# Shaping a minibinder against a phosphoribosyl isomerase

The target is 1-(5-phosphoribosyl)-5-[(5-phosphoribosylamino)methylideneamino] imidazole-4-carboxamide isomerase from Verrucomicrobiota.

Target sequence: MILLPAIDLMSGEVVRLRQGKADQKTVYSSDPAAFAQRWEAEGGDYLHVVDLDAAFTGEQRNIEAVRAICKAVKFPVELGGGIRHLAAAERAIDAGVSRVIIGTRAAESLDFVAQLAAKFGSARVAVGIDAKNGQVSVKGWTEESKLTALDLAKRAEAAGAGTIIYTDIATDGMMAGPNFPETEKMLNSIGCQLIASGGVSSVADVQRLSQMPGLYGCIIGKALYDGAINLRDLVATRAASSNK

Starting minibinder: SEEEERSRLAFFLALLGLLGGLSAEEQRRRLEEMEEEFPDNPKISEAVEELREAFREAVERGDLDAFREVVQDYLFLKAAELFDVDPPASALFN

Co-folded model of the target and the binder:
């Protein structure tokens, strides 16, 4: 299982968005490229980058920060946020991104997923699926328009997506850990690569995900930034196990 | 426009400010601020009006968890649909 440390970008800075406090964000660095080099030096396998400005506004305001990241590191970089048109995907690939992430709403257009897969190849196309207990609504708020995360994932794979990035949250407020049951259902339902996202809070969570047969990777964000997980130590433990 | 884009970002950040362990009084105050914060955006003004009504209903029933669910639905689904953008849930919960 590969480890994908996360970088969220807002106004050219590395941030984490916060819940439950008056401050909606914490700034961790004004130099995203140097911060990406830190995750590489600690032994991350892939870098998960989100352009929050693009996600919220539709405009890729951080594309030069993304370019700087891609120039500064050797490990591959995936980018999400605002990838809703071919031109946005082309700008990301031109910046040096190895895999583009189409968000849940943009993936509602399966023709768009297919267009990107045909142009760049399935290996460069991921679909991010954001769900609440396996449920996604991509057509409004009626019972008739409800769509399962599994249904969307199967459709995205059939359209040519090589990777699904699955974020599932429980309905009971703040996340306490990954939604292991829904992640396992997703893993057993698709044939392409699955990246688990959301709720990773401890080394035990990563270990439990790593025991799911065929899980491709997991994204680690909050737990790295809070110090609950030390990436260098986690990577060293994995390397010792593989030497058997 | 850039002005509309900044208003959308500010609105998403304001929704995040409603989710954490605020008292009902703090949530009411924040909703009042939001009403004044976006005077020139009809879509946001309508959304704030819905949030205030949901909050009022939740307080009357003593069920602030119902209000929290409405705010979460805005963050993950409604605001993304309203503004035709991707929901930011993956970034919030990584």
């Amino acid at each position: 299982m590969i480890l994908l440390p996360a970088i969220d970008l807002m106004s050219g800075e590395v941030v984490r968005l916060r819940q439950g406090k008056a401050d909606q964000k914490t700034v961790y660095s004004s130099d995203p490229a140097a911060f990406a080099q830190r995750w590489e030096a600690e032994g991350g396998d892939y870098l998960h980058v989100v352009d929050l400005d693009a996600a919220f506004t539709g405009e890729q305001r951080n594309i030069e920060a993304v370019r700087a990241i891609c120039k500064a590191v050797k490990f591959p970089v995936e980018l999400g946020g605002g990838i809703r048109h071919l031109a946005a995907a082309e700008r990301a690939i031109d910046a040096g991104v190895s895999r583009v992430i189409i968000g849940t709403r943009a993936a509602e257009s399966l023709d768009f997923v297919a267009q990107l897969a045909a142009k760049f190849g399935s290996a460069r196309v991921a679909v991010g699926i954001d769900a609440k207990n396996g449920q996604v609504s991509v057509k409004g708020w009626t019972e008739e328009s409800k769509l399962t995360a599994l249904d969307l994932a199967k459709r995205a794979e059939a359209a040519g997506a090589g990777t699904i990035i699955y974020t599932d949250i429980a309905t009971d407020g703040m996340m306490a850990g990954p939604n292991f049951p829904e992640t396992e259902k997703m893993l057993n339902s698709i044939g392409c690569q699955l990246i688990a996202s959301g709720g990773v809070s401890s080394v035990a969570d990563v270990q439990r995900l790593s025991q799911m047969p065929g899980l491709y990777g997991c994204i680690i964000g909050k737990a790295l930034y809070d110090g609950a997980i030390n990436l260098r130590d986690l990577v060293a433990t994995r390397a010792a196990s593989s030497n058997k | 426009s850039e002005e509309e884009e900044r208003s959308r970002l500010a609105f998403f950040l304001a929704l995040l400010g409603l989710l954490g362990g605020l008292s009902a009084e703090e949530q009411r105050r924040r909703l009042e601020e939001m009403e004044e914060e976006f005077p020139d955006n009809p879509k946001i003004s309508e959304a704030v009006e819905e949030l205030r009504e949901a909050f009022r209903e939740a307080v009357e029933r003593g069920d602030l968890d119902a209000f929290r669910e409405v705010v979460q639905d805005y963050l993950f689904l409604k605001a993304a649909e309203l503004f035709d953008v991707d929901p930011p849930a993956s970034a919030l919960f990584n």

Nothing here was measured at the bench: every structure and every effect on binding is a model's prediction.

## The binder's tail and first helix

The first mutant is D86N/F93A, in the binder's C-terminal tail. D86 rests against the target's G103, while F93 lies on target I169 and M175 and makes a backbone hydrogen bond to G199. In silico it underperforms the starting design by a wide margin, and no reliable pose emerges. Removing an aromatic ring from a hydrophobic patch could be costly, but so could neutralizing the aspartate, and the two effects cannot be separated.

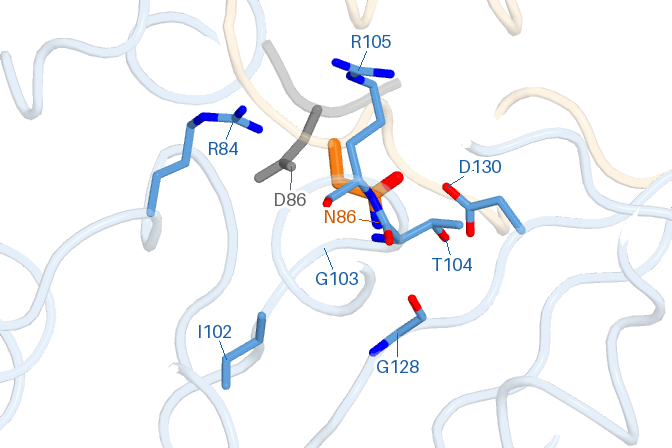
D86N laid onto the earlier pose near target R84, G103 and R105, with the old side chain gray, the new one orange and target residues blue. Here and below, any dashes link polar atoms that lie close in one sampled model; a bond that most other predictions lack is treated as absent in the text.

F12L alters the binder's first helix, where F12 sits against the target's F56. This mutant badly underperforms the incumbent, the best design so far, which is still the starting sequence. The model cannot place it with confidence. Leucine is hydrophobic too, so the site probably needs the size or flat face of a ring.

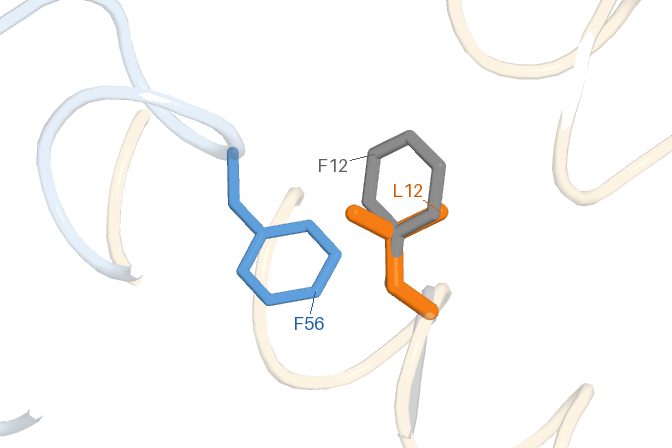
F12L laid onto the earlier pose, beside target F56.

In L19K/P87L, the helix residue L19 starts out against the target's Q19, and the tail residue P87 only grazes target D130. The pair outperforms the incumbent in silico and takes its place. L87 settles on target A55 and F56, while K19 only brushes Q19. Elsewhere, binder R30 gains a salt bridge to target D23, and binder V85 and D86 lose touch with target T57 and G103. Extra hydrophobic burial around F56 is an attractive explanation, though the lysine may contribute as well.

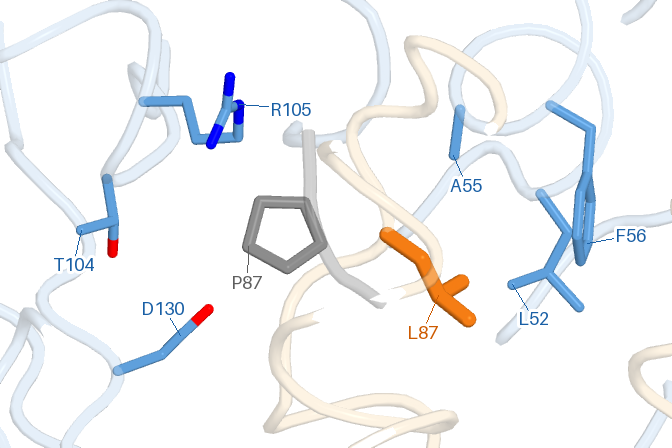
P87L with target L52, A55, F56 and D130.

## Helix 4 and the target's I169 and R105

F76A removes a ring from the binder's fourth helix that leans on the target's I169. The mutant underperforms in silico and is dropped. Alanine scarcely reaches the isoleucine, suggesting that this position needs enough bulk to cover it.

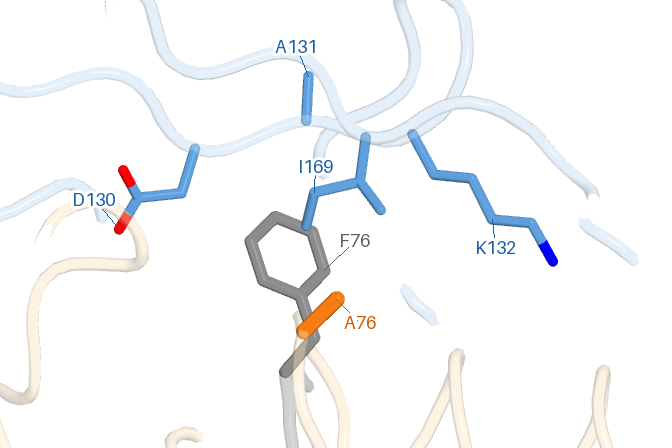
F76A with target I169, D130 and K132.

One turn along, A80Q replaces an alanine in marginal contact with the target's R105. Here the mutant outperforms the incumbent and is carried forward. Q80 itself still only skims R105, but binder V85 gains a backbone hydrogen bond to that arginine. Binder K19 also hydrogen bonds to target Q19, and binder F93 reaches target D168, while the R30 salt bridge disappears. The benefit may be indirect, through a small reseating of the helix and tail.

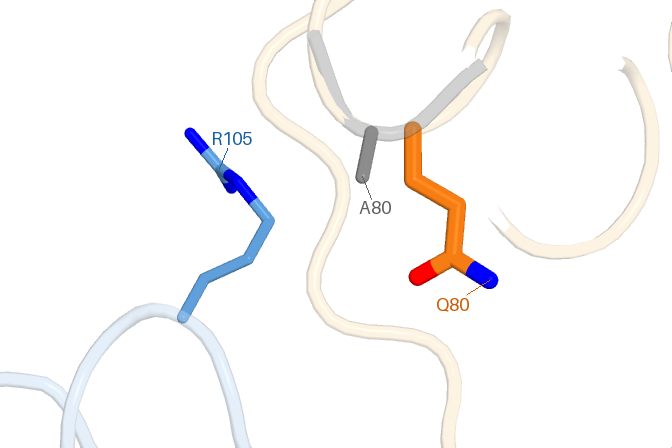
A80Q beside target R105.

L9I/F93L changes both ends of the binder. In the incumbent, L9 touches target M10 and F56, and F93 spreads over target D168, I169, T171, D172, G198 and G199. The double mutant outperforms it in silico and becomes the new incumbent. I9 keeps F56, and L93 keeps I169, D172 and G198. Binder N94 gains a backbone hydrogen bond to target D172 and the R30 bridge returns, although binder E69 and S90 lose polar contacts with target K132 and H48. Position 93 evidently does not require a ring. A smaller side chain may let the tail settle better, but neither substitution can be credited alone.

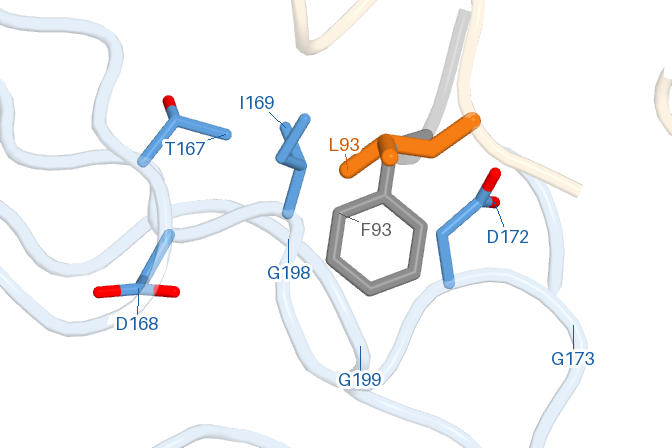
F93L among target I169, D172, G198 and G199.

## The rim and the tail's path

L22K/L77F involves binder L22, which brushes target G20 and K21, and binder L77, which rests on target S137. The computed result is about level with the incumbent, which stays. K22 finds no lasting partner, whereas F77 contacts target D130, A131, K132 and I169, and the R30 bridge is lost. Either the ring's broader footprint adds little or the other changes offset it.

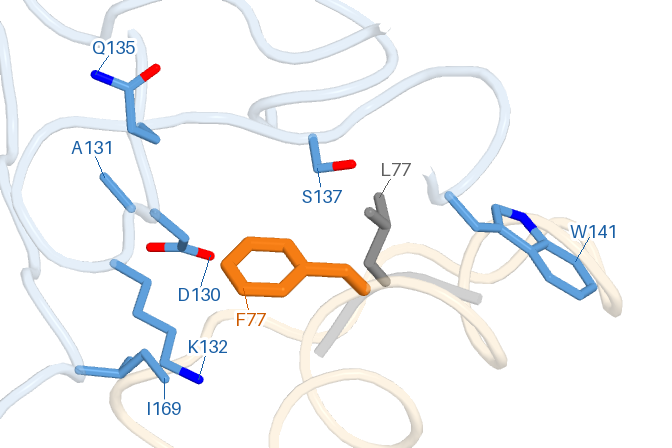
L77F with target D130, A131, K132, S137 and I169.

R30Y/A89L replaces the binder arginine paired with target D23, along with a tail alanine that fits against target D130 and T167 and hydrogen bonds to D130 through its backbone. This mutant underperforms severely in silico. Y30 only grazes target G20 and K21, and L89 holds D130 but loses T167. The pose shifts, breaking a salt bridge that the incumbent's K19 makes with target D172. Since the R30 bridge has vanished before without harm, crowding at position 89 is the more tempting explanation, though it is not tested alone.

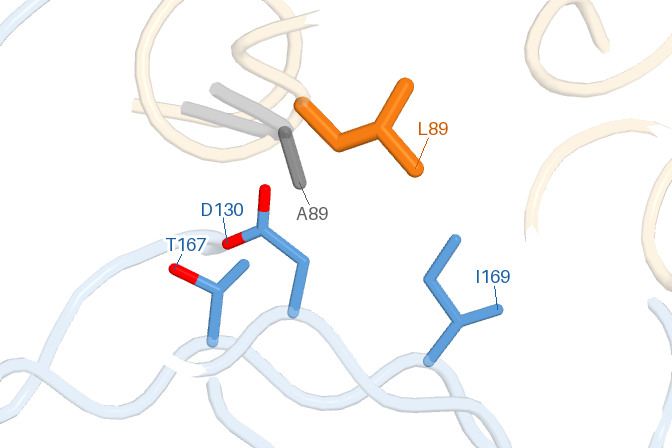
A89L with target D130, T167 and I169.

E69D shortens a binder side chain that is only just in contact with the target's K132. The mutant falls far behind, underperforming the incumbent in silico. D69 remains at the edge of K132, yet the binder moves, and its K19 and R30 both lose their salt bridges. The local contacts do not explain so large an effect. Aspartate's weaker helix preference is one possibility.

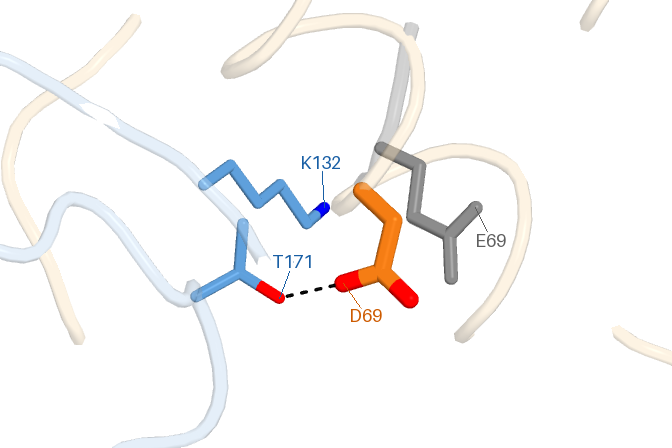
E69D near target K132 and T171.

In G17D/E35R, binder G17 lies just within reach of target G20 and D23, and binder E35 has no regular partner on the target. The prediction is essentially unchanged, and neither substitution is kept. D17 brushes target G20 and K21, and R35 stays unengaged. Binder D73 picks up target W141, while binder L13 and R30 let go of target D23. These peripheral positions seem to tolerate the new charges without profiting from them.

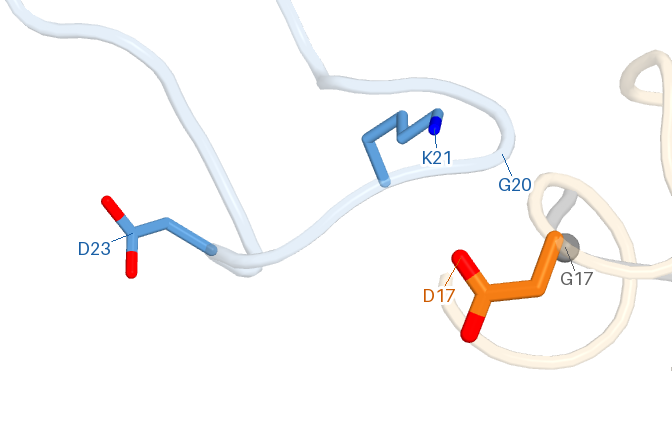
G17D near target G20, K21 and D23.

R68Y changes a residue of binder helix 4 that makes no persistent contact with the target. It underperforms in silico, so the arginine stays. The tyrosine finds no partner either. Binder E69 regains its bridge to target K132, but binder K19 no longer lies against target D172 and the R30 bridge goes. Any cause is probably indirect, perhaps involving the binder's own fold or overall charge.

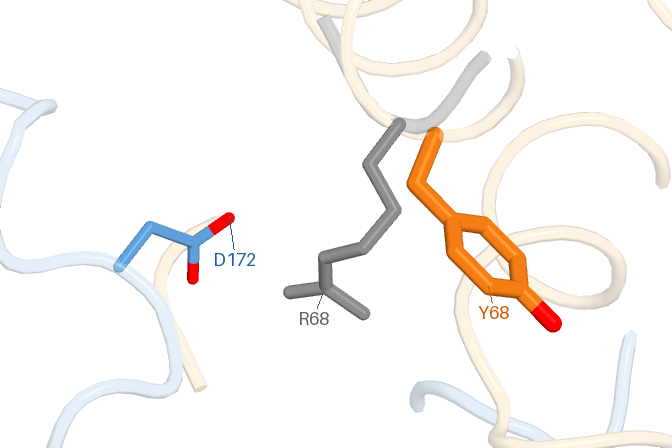
R68Y with target D172.

## Around the target's F56, H48 and D172

R8F/E81L makes two charged binder positions hydrophobic. R8 hydrogen bonds to the backbone of target F56, and E81 lies at the fringe of target R105, K139 and G140. The mutant underperforms the incumbent heavily in silico. F8 does lie against F56, and L81 against R105, but the pose shifts, pulling binder L16 off target L17 and binder K19 off target D172. The new nonpolar contacts may be poor compensation for a lost hydrogen bond and the removal of an acid near basic residues.

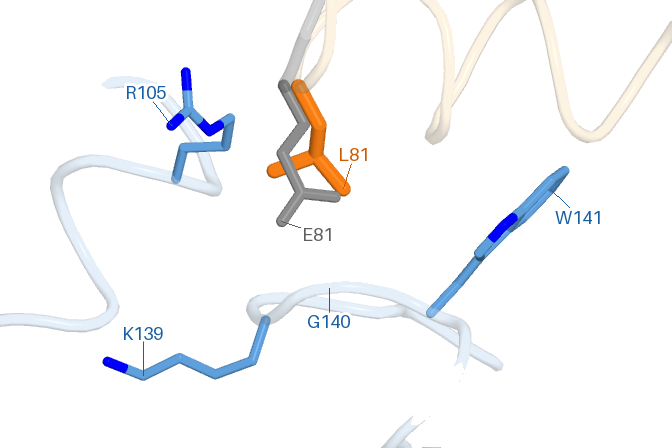
E81L with target R105, K139, G140 and W141.

D73L/L87M replaces binder D73, loosely adjacent to target K132 and W141, and binder L87, seated on target A55 and F56. In silico the pair greatly underperforms, with no dependable pose to inspect. Flexible methionine might fill the F56 site less well, or leucine might be unwelcome beside a lysine. Either could account for the result.

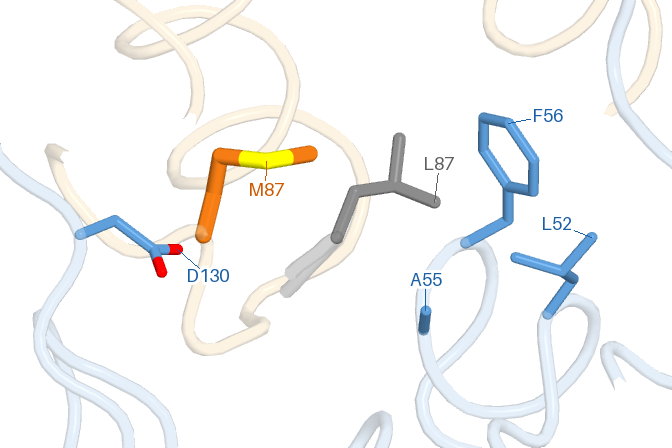
L87M laid onto the earlier pose, with target L52, A55 and F56.

S90T adds a methyl group to a binder tail residue that lightly touches target R16, H48, T167 and S197. The mutant performs on a par with the incumbent in silico and is not adopted. T90 nestles against H48 and hydrogen bonds to it, and binder E69 again pairs with target K132. There appears to be room for threonine, but these added contacts bring no clear predicted gain.

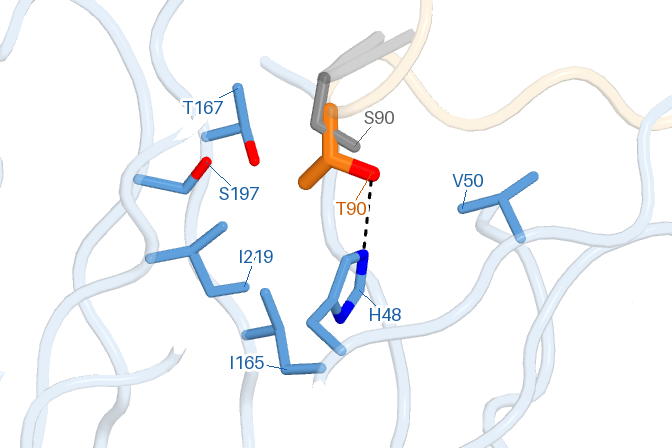
S90T with target H48, V50, T167 and S197.

K19L/Q80A restores two of the binder's starting residues. K19 lies against target D172 and forms a salt bridge with it, while Q80 only skims target R105. The reversion underperforms drastically in silico and yields no trustworthy pose. That fits a role for the charge pair, for the indirect effect of Q80, or both. The starting design did dock with L19 and A80, so their cost seems to depend on the other substitutions.

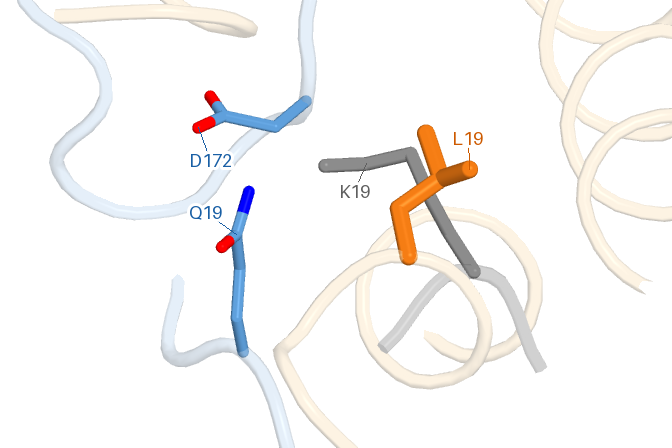
K19L laid onto the earlier pose, with target Q19 and D172.

## What the target favors

The best design carries L9I/L19K/A80Q/P87L/F93L. It far outperforms the starting sequence in silico, and its interface is predicted with confidence.

Final minibinder: SEEEERSRIAFFLALLGLKGGLSAEEQRRRLEEMEEEFPDNPKISEAVEELREAFREAVERGDLDAFREVVQDYLFLKAQELFDVDLPASALLN

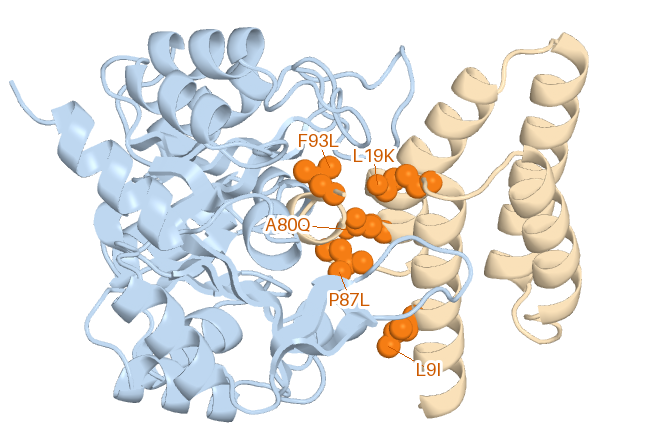
The final complex, with the target pale blue, the binder pale orange and side chains that differ from the start as orange spheres.

The predictions favor hydrophobic cover on two parts of the target. Its F56 is surrounded by binder I9, F12, V85 and L87, with the clearest evidence for a ring at position 12. Its I169 is covered by binder F76, where bulk matters, and L93, where an aliphatic side chain suffices.

Around these, the favored design offers polar partners: binder K19 for target D172, R8 for the backbone of target F56, and D84 for target R84 and R105. It also keeps a small residue at binder position 89, against target D130 and T167. Support for these choices comes from paired substitutions or the modelled structure alone. Single substitutions favor Q80 over alanine, E69 over aspartate and R68 over tyrosine, despite their slight or absent contact with the target.

The predictions argue against shrinking binder F12 or F76 and, more tentatively, against trading the binder's charged rim residues for hydrophobic ones. Added contacts alone, as at binder positions 77 and 90, do not ensure better predicted binding, and every mutant that shifts the pose fares much worse.